# Antibody Fv designs against a phage gp6-like head-tail connector protein

The site on this bacterial phage gp6-like head-tail connector protein posed a problem of mixed chemistry. Its helices exposed valine, alanine and leucine alongside long, charged arginines, with loops at either end. An antibody had to cover the nonpolar surface while accommodating the charges. Binding was judged from the interfaces of predicted structures, so all structures and outcomes here were computed, not measured.

Target sequence: MSIITLSARKAYLRELTTDLDPPLTVALESASAEVRHFLGFDPETEFGSSDIPSDLAMAAMLLAQVHADAGDPVQNEARRVAAQRLLLPYRTNTGIGGA

Starting Fv: VH: QVQLPESGPRLVKPSETLSLTCSVSGESIRTATYFWTWIRQHPGKGLEWIGNIIVIEVPFYSPSLKTRLTISIDTSKNQFYLRLNSATAADTAVYYCARDEFLTLEDGGFTFLMDVWGQGTTVTVSS VL: DIVMTQSPLSLPVTPGEPASISCRSSQSLVNIKGNIYVDWYLQKPGQSPQLLIYLASNRASGVPDRFSGSGSGTYFTLKISRVEAEDVGVYYCMQNMPTSYTFGQGTKVEIK

Co-folded model of the target and the binder:
């Protein structure tokens, strides 16, 4: 289950083919799992898939880049930090910071 | 030792763009957990957070300034920048840059520590 | 935006005596883990602000133990157990909830 669609991720990456669809799908699913773990709930269940707040969608996009990109470790750490900052306001219901 | 000198024009005409540079010395601006921050202080008044930016070029802006505000970063120069469009007399202030560190706590919580500040530069918006 | 309101705005003090500054937020700054997102800053005359207290009660590095912070919910206090002449300046509380930060109006502490 993915917070953002494969089509939205591909539009962000300017990807027009299906050659990368399996790795992009895995990255999107991994990012969604990381968001659910950080929040302690599923945003698609809580908000409905069409009503995901934009800062949650941005956080998922940043994390999808981390899972899809084997690139610069500093850039990927910064992507996680930025994503976590965007997610923090939504953790108030559970307060489970990585326990 | 980390230092964050601010620089830029000290006088700005109304309706023009206020532009400042923070030059980071003693460490790399490329650090993943730092938010490079602008703060201002109005004459005889308190402090106001303007916004900050992380190295992946994701900015965070004060809602009251967001429509006029751009914060950017250049890792090759070890600098970050403030642009505030359509300046008015209300933008007259001492402008500080600061390093704001995002920390993960042992209980899984988070905090921000803004313990490194520049010395400040005064910008006057006047005709 | 979260509004931070300080009291008093001016605090004349006598060296050797205690001092107390309060700060109230327009909404709770406590998360479910009990972390309290309030910091305190001191701006001495002619200087940049310096961090004194973070997460309501933790002293920053190099801050003397005569400074202490407390509070919960929407009400927070900075205390100086025994004021020294070097403690003059303007004290600010700040909320640092992650989307944006706001400061109180400041409390000017000066020697009587």
């Amino acid at each position: 289950m993915s917070i953002i669609t494969l089509s939205a991720r591909k539009a962000y990456l300017r990807e027009l083919t299906t050659d990368l669809d399996p790795p992009l799908t895995v990255a999107l699913e991994s990012a969604s799992a990381e968001v659910r773990h950080f929040l302690g709930f599923d945003p698609e269940t809580e908000f409905g898939s069409s009503d995901i707040p934009s800062d949650l969608a941005m956080a998922a996009m940043l994390l999808a880049q981390v899972h899809a990109d084997a690139g610069d470790p500093v850039q990927n750490e910064a992507r996680r930090v930025a994503a976590q900052r965007l997610l923090l306001p939504y953790r108030t219901n559970t307060g489970i910071g990585g326990a | 030792q980390v230092q964050l000198p601010e620089s830029g024009p000290r006088l700005v005409k109304p309706s023009e763009t206020l532009s400042l540079t923070c030059s980071v010395s003693g460490e790399s601006i490329r650090t993943a957990t730092y938010f490079w921050t602008w703060i201002r202080q109005h004459p005889g008044k308190g402090l106001e957070w303007i916004g900050n930016i992380i190295v992946i070029e994701v900015p965070f802006y004060s809602p009251s300034l967001k429509t006029r505000l751009t914060i950017s970063i250049d890792t090759s120069k070890n600098q970050f920048y403030l642009r505030l469009n359509s300046a008015t007399a209300a933008d007259t202030a001492v402008y500080y840059c600061a390093r704001d560190e995002f920390l993960t706590l042992e209980d899984g919580g988070f905090t921000f520590l803004m313990d490194v500040w520049g010395q400040g530069t005064t910008v006057t918006v006047s005709s | 935006d979260i509004v931070m309101t300080q009291s008093p705005l001016s605090l004349p003090v006598t060296p050797g005596e205690p001092a107390s500054i309060s700060c109230r937020s327009s909404q709770s700054l406590v998360n479910i883990k009990g972390n309290i997102y309030v910091d305190w800053y001191l701006q001495k005359p002619g200087q940049s602000p310096q961090l004194l207290i973070y997460l309501a009660s933790n002293r920053a590095s190099g801050v003397p133990d005569r400074f202490s912070g407390s509070g919960s919910g929407t009400y927070f206090t900075l205390k100086i157990s025994r004021v020294e002449a070097e403690d003059v300046g303007v004290y600010y509380c700040m909320q640092n909830m992650p989307t944006s930060y706001t400061f109180g109006q400041g409390t000017k502490v000066e020697i009587k």

Numbering is sequential along each chain. Antibody residues are marked heavy or light, and unmarked residues belong to the target. Each trial was compared with the working design, the best one up to that point.

## The surface around R85

Trial 1, heavy N52->Y / heavy G109->N, was predicted to diminish binding greatly. Heavy N52 in CDR-H2 had hydrogen-bonded to R85, while heavy G109 in CDR-H3 had no steady contact. The variant could not be placed with confidence. Tyrosine may have crowded the arginine, but losing a flexible glycine could also have mattered.

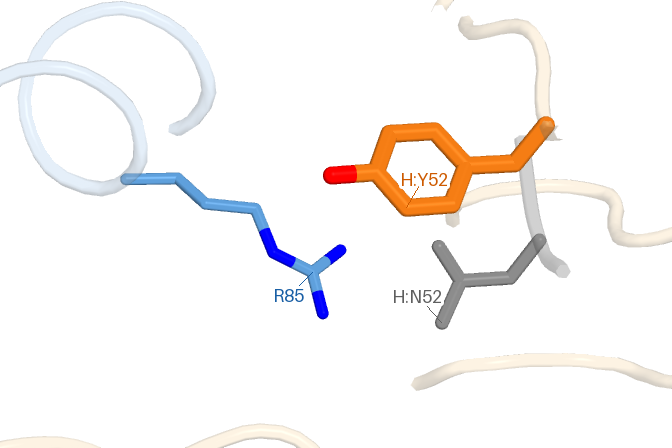
Heavy N52->Y beside R85, with the old side chain in gray, the new one in orange and target residues in blue. The close-ups each come from a single predicted structure, whose polar contacts are dashed; the text counts only contacts that most of the models share.

In trial 2, heavy N52->S / light Y101->R, predicted binding was far weaker. No reliable pose emerged. Serine may have been too short to reach R85, and light Y101, which had grazed that arginine, became a like charge. Either swap could have been responsible.

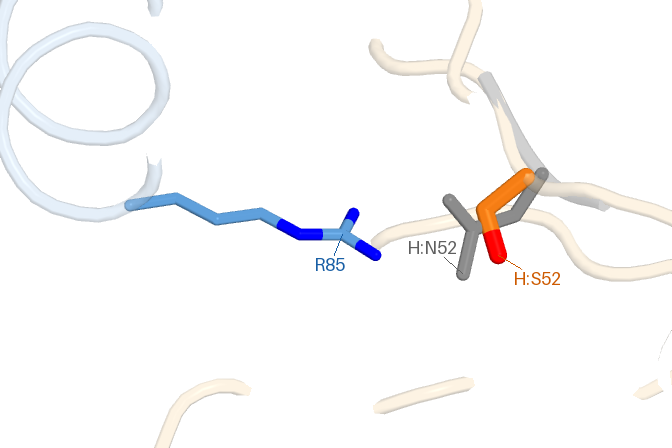
Heavy N52->S beside R85, with the variant laid onto the earlier pose.

Trial 3, heavy F35->D / heavy F60->W, was predicted to bind far worse. Heavy F35 in CDR-H1 had rested against V81 and R85, and heavy F60 in CDR-H2 against R85 and L86. One ring became a charge and the other grew, plausibly disrupting the packing around R85, though the resulting pose was too uncertain to tell.

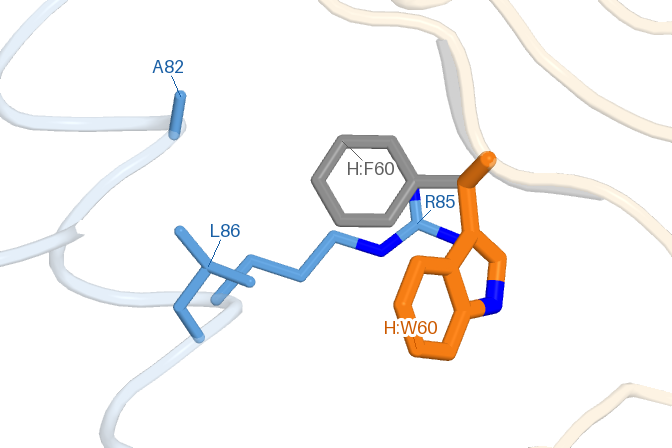
Heavy F60->W near A82, R85 and L86, with the variant laid onto the earlier pose.

## CDR-H3 and the neighboring aromatic contacts

Trial 4, heavy F110->G, was predicted to boost binding. The CDR-H3 phenylalanine had lain against F38, Q84 and L88, whereas glycine only brushed the last two. Elsewhere, the backbone of heavy D107 gained a hydrogen bond to R91, heavy V58 reached M58, and heavy F35 traded V81 for A82. Light P98 lost its backbone hydrogen bond to R85 and its contact with L88. Removing the ring perhaps let the loop settle toward R91. This variant became the working design.

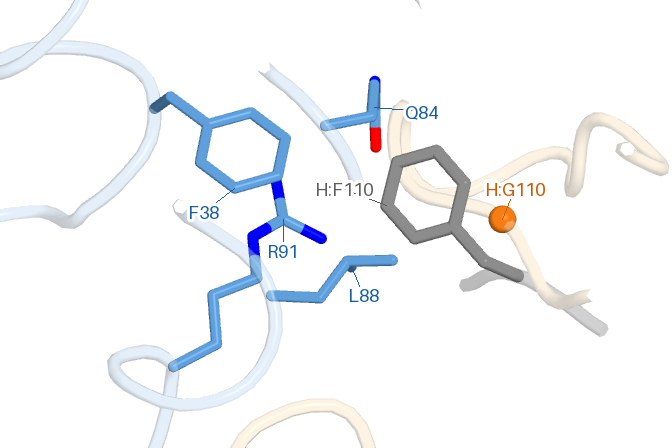
Heavy F110->G with F38, Q84, L88 and R91.

With heavy G108->D / heavy F112->L in trial 5, predicted binding was stronger again. Heavy position 108 exchanged a backbone hydrogen bond to Q84 for a salt bridge with R91. Heavy L112 kept the phenylalanine's contact with R85 but not with V81. Heavy F35 returned from A82 to V81, and light Y101 left R85. The charge pair was a plausible benefit, but neither swap was tested alone. Both were carried forward.

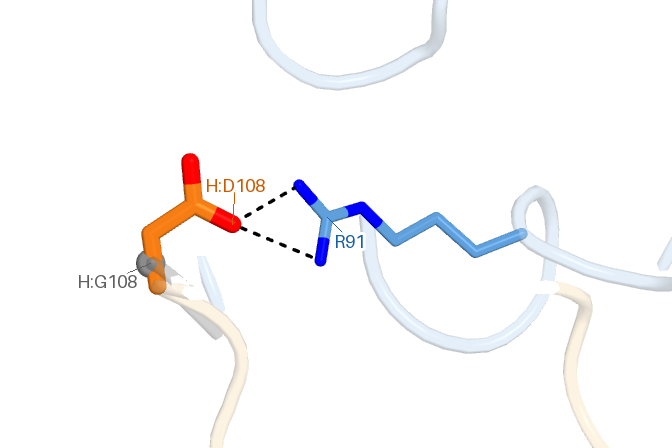
Heavy G108->D beside R91.

Trial 6, heavy F35->S, was predicted to destabilize the complex severely. The model found no trustworthy pose once the ring against V81 and R85 was gone. This single swap suggested that the position needed a broad nonpolar surface, which serine could not supply.

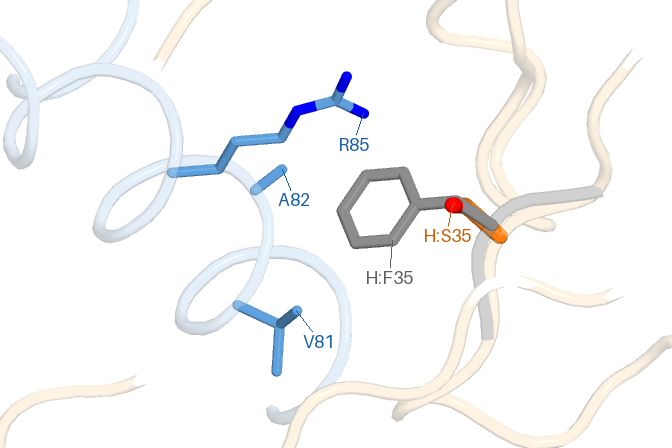
Heavy F35->S near V81, A82 and R85, with the variant laid onto the earlier pose.

Heavy F102->I, in trial 7, was far less likely to bind, by the model. In the working design this CDR-H3 ring spanned V81, Q84 and L88, but isoleucine reached only V81. Heavy A32 also lost E77 and A78, and heavy I54 lost V81, although heavy T33 picked up A78. A shorter, branched side chain apparently could not cover the same stretch of helix.

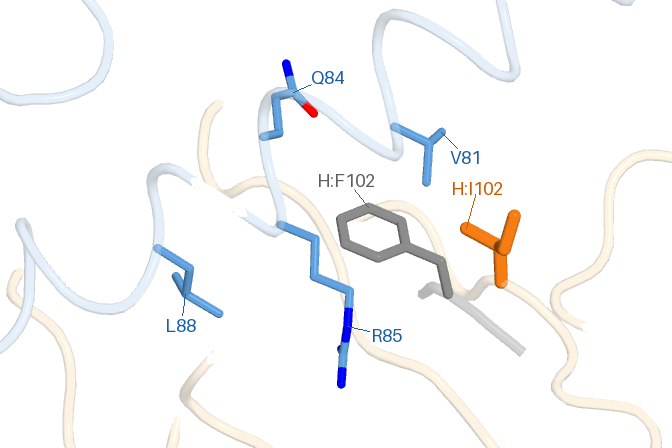
Heavy F102->I with V81, Q84, R85 and L88.

Trial 8, heavy F102->Y, left predicted binding about the same. Tyrosine kept the packing against V81 and L88 and hydrogen-bonded to Q84. The ring seemed to be what counted, with the new bond perhaps just repaying the cost of taking the hydroxyl out of water. Phenylalanine stayed.

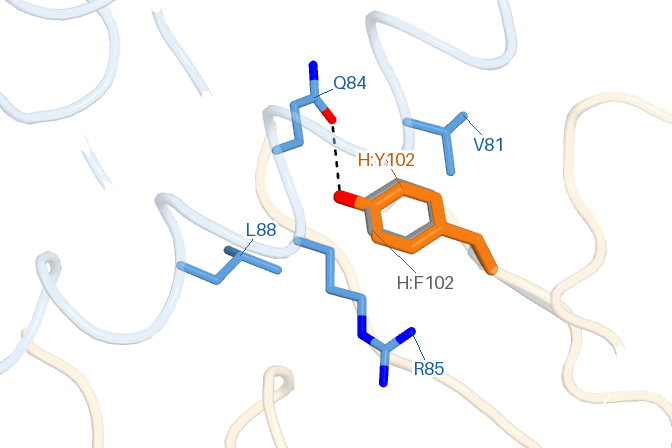
Heavy F102->Y with V81, Q84, R85 and L88.

Trial 9, heavy F60->S / heavy F102->L, was predicted to bind far worse. It removed both the ring over R85 and L86 and the ring spanning V81 to L88, leaving no dependable pose. This fitted an aromatic preference at heavy position 102, but the two effects could not be separated.

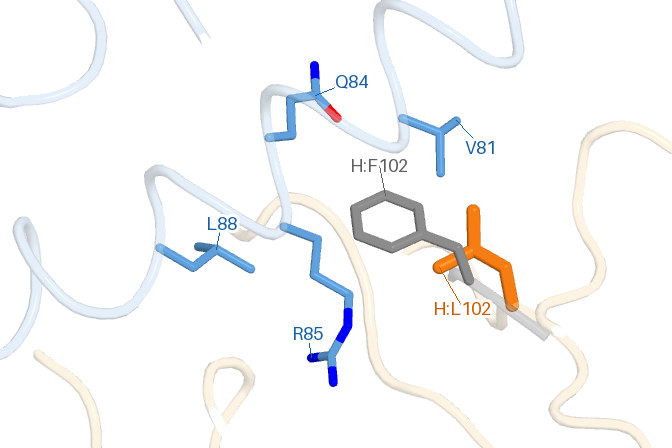
Heavy F102->L with V81, Q84, R85 and L88.

For trial 10, heavy F35->D / heavy I54->V, predicted binding was much weaker. The pose was again uncertain. Heavy I54 had covered A78 and V81, and valine offered less reach. Given trial 6, however, losing the heavy F35 ring could have been enough, even with an acid available to pair with R85.

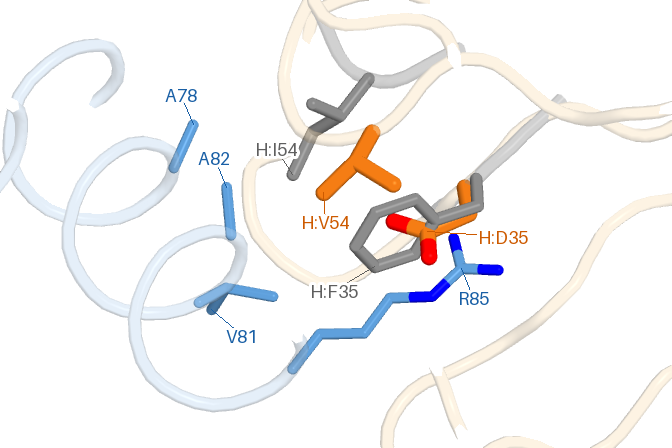
Heavy F35->D / heavy I54->V near A78, V81, A82 and R85, with the variant laid onto the earlier pose.

## The rim and the target's tail

Trial 11, light P98->Q, was predicted to stabilize the complex. By then this CDR-L3 proline made only glancing contact with P89. Glutamine instead lay against G98 in the target's C-terminal tail, probably helped by its greater length. The swap joined the working design.

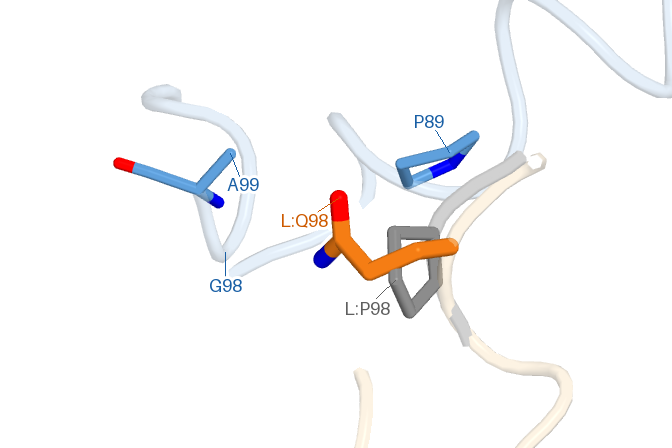
Light P98->Q with P89, G98 and A99.

Trial 12, heavy V58->I, made little difference to predicted binding. The CDR-H2 side chain moved from M58 to L62, and heavy I54 gained A82. One nonpolar contact seemingly substituted for another, and valine was retained.

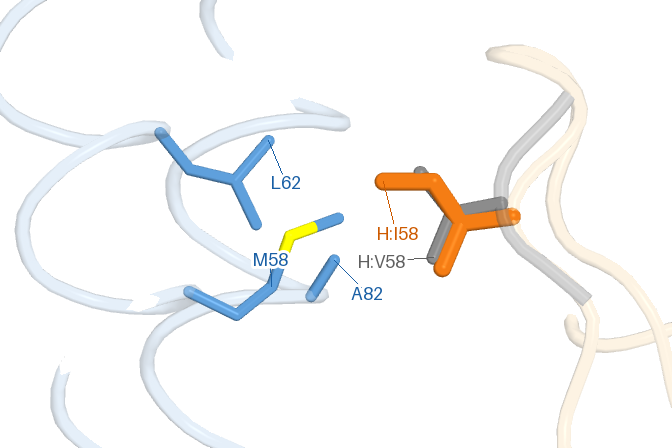
Heavy V58->I with M58, L62 and A82.

Light I32->P, in trial 13, was predicted to diminish binding. Proline still packed against R91 and T92, but the hydrogen bond between the backbones of this CDR-L1 residue and R91 disappeared. Proline has no amide hydrogen and restricts the backbone, which likely explained the loss. The salt bridge from heavy D107 to R91 and the contact of light Q98 with G98 also went.

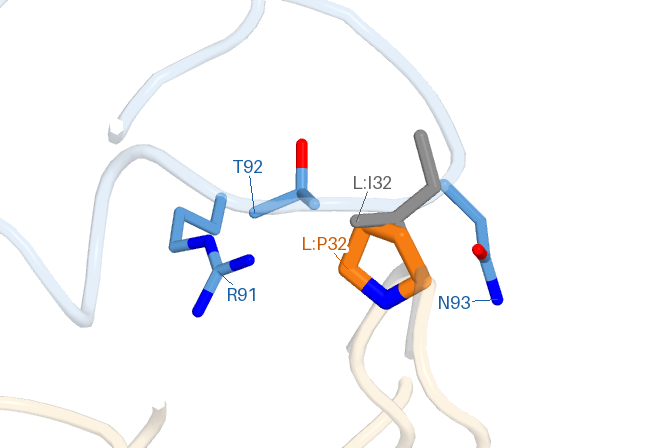
Light I32->P with R91, T92 and N93.

Trial 14, heavy A32->S, was less likely to bind, by the model. The CDR-H1 alanine had nestled against V74, E77 and A78, while serine just grazed V74. Heavy T33 took over E77 and A78, and light Y37 reached L88, but heavy R30 lost its salt bridge with D72. A hydroxyl probably suited this snug, largely nonpolar spot poorly.

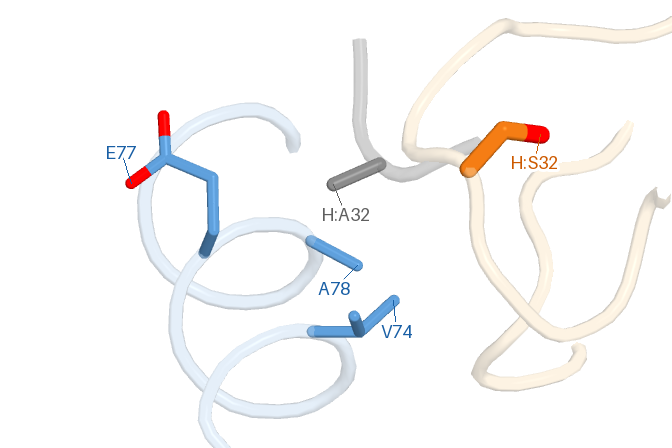
Heavy A32->S with V74, E77 and A78.

In trial 15, light N31->D, predicted binding was essentially unchanged. Aspartate kept the CDR-L1 contact with R91 and added a salt bridge. Heavy T33 also gained E77, light Y37 gained L88, and the heavy D108 backbone hydrogen-bonded to Q84. The contacts did not explain the lack of benefit, though R91 may already have had enough acidic partners. Asparagine stayed.

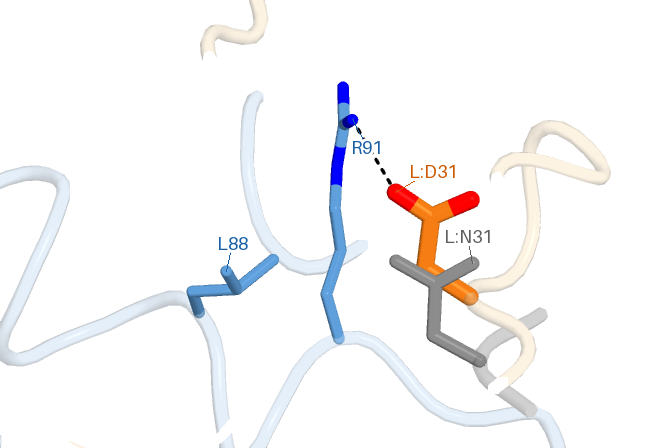
Light N31->D with L88 and R91.

Trial 16, heavy I56->G / heavy T104->S, was predicted to destabilize the complex greatly. Heavy I56 in CDR-H2 had packed against Q75, A78 and R79, which glycine scarcely reached. Heavy position 104 had no steady contact before or after. The pose shifted: heavy N52 lost its hydrogen bond to R85, heavy A32 left V74, and heavy F35 slid from V81 to A82. New contacts from heavy F60 to M58 and light N31 to the L88 backbone did not compensate. Losing isoleucine was the likelier cause, but it was not isolated.

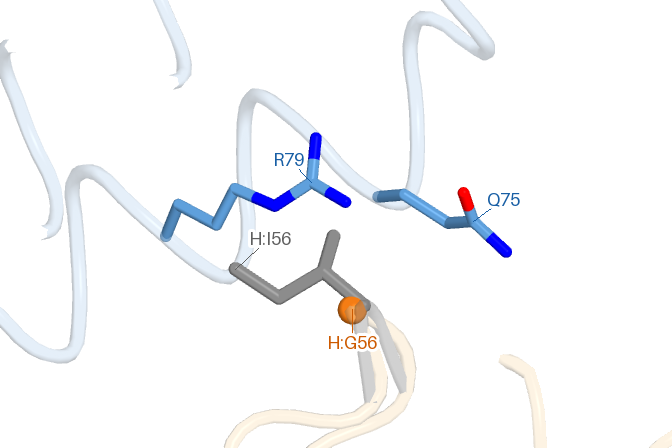
Heavy I56->G near Q75 and R79, with the old binder laid onto the new pose.

## The final interface

The best design was the one from trial 11, carrying heavy G108->D / heavy F110->G / heavy F112->L / light P98->Q. It was predicted to bind far better than the starting Fv, with a confidently modelled interface.

Final Fv: VH: QVQLPESGPRLVKPSETLSLTCSVSGESIRTATYFWTWIRQHPGKGLEWIGNIIVIEVPFYSPSLKTRLTISIDTSKNQFYLRLNSATAADTAVYYCARDEFLTLEDDGGTLLMDVWGQGTTVTVSS VL: DIVMTQSPLSLPVTPGEPASISCRSSQSLVNIKGNIYVDWYLQKPGQSPQLLIYLASNRASGVPDRFSGSGSGTYFTLKISRVEAEDVGVYYCMQNMQTSYTFGQGTKVEIK

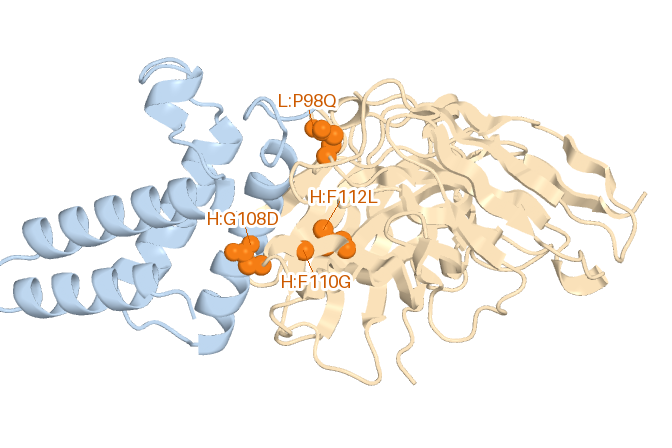
The final complex, with the target in pale blue, the binder in pale orange and the changed side chains as orange spheres.

## What the target wanted

The predictions favored aromatic cover along the helix around V81 and R85: phenylalanine at heavy 35, and phenylalanine or tyrosine at heavy 102. Heavy N52, I54, I56 and F60 completed that surface and seemed worth keeping, although they were changed only in paired swaps. Near V74, small nonpolar heavy A32 was preferred, alongside the salt bridge from heavy R30 to D72.

Toward the target's tail, the predictions favored glycine at heavy 110, glutamine at light 98 and a light 32 backbone able to hydrogen-bond with R91. Heavy D107 and D108 paired with that arginine, the latter arriving together with heavy L112, and a further acid added no clear benefit. The changes to avoid were removing the ring at heavy 35 or 102, adding a hydroxyl at heavy 32 and placing proline at light 32.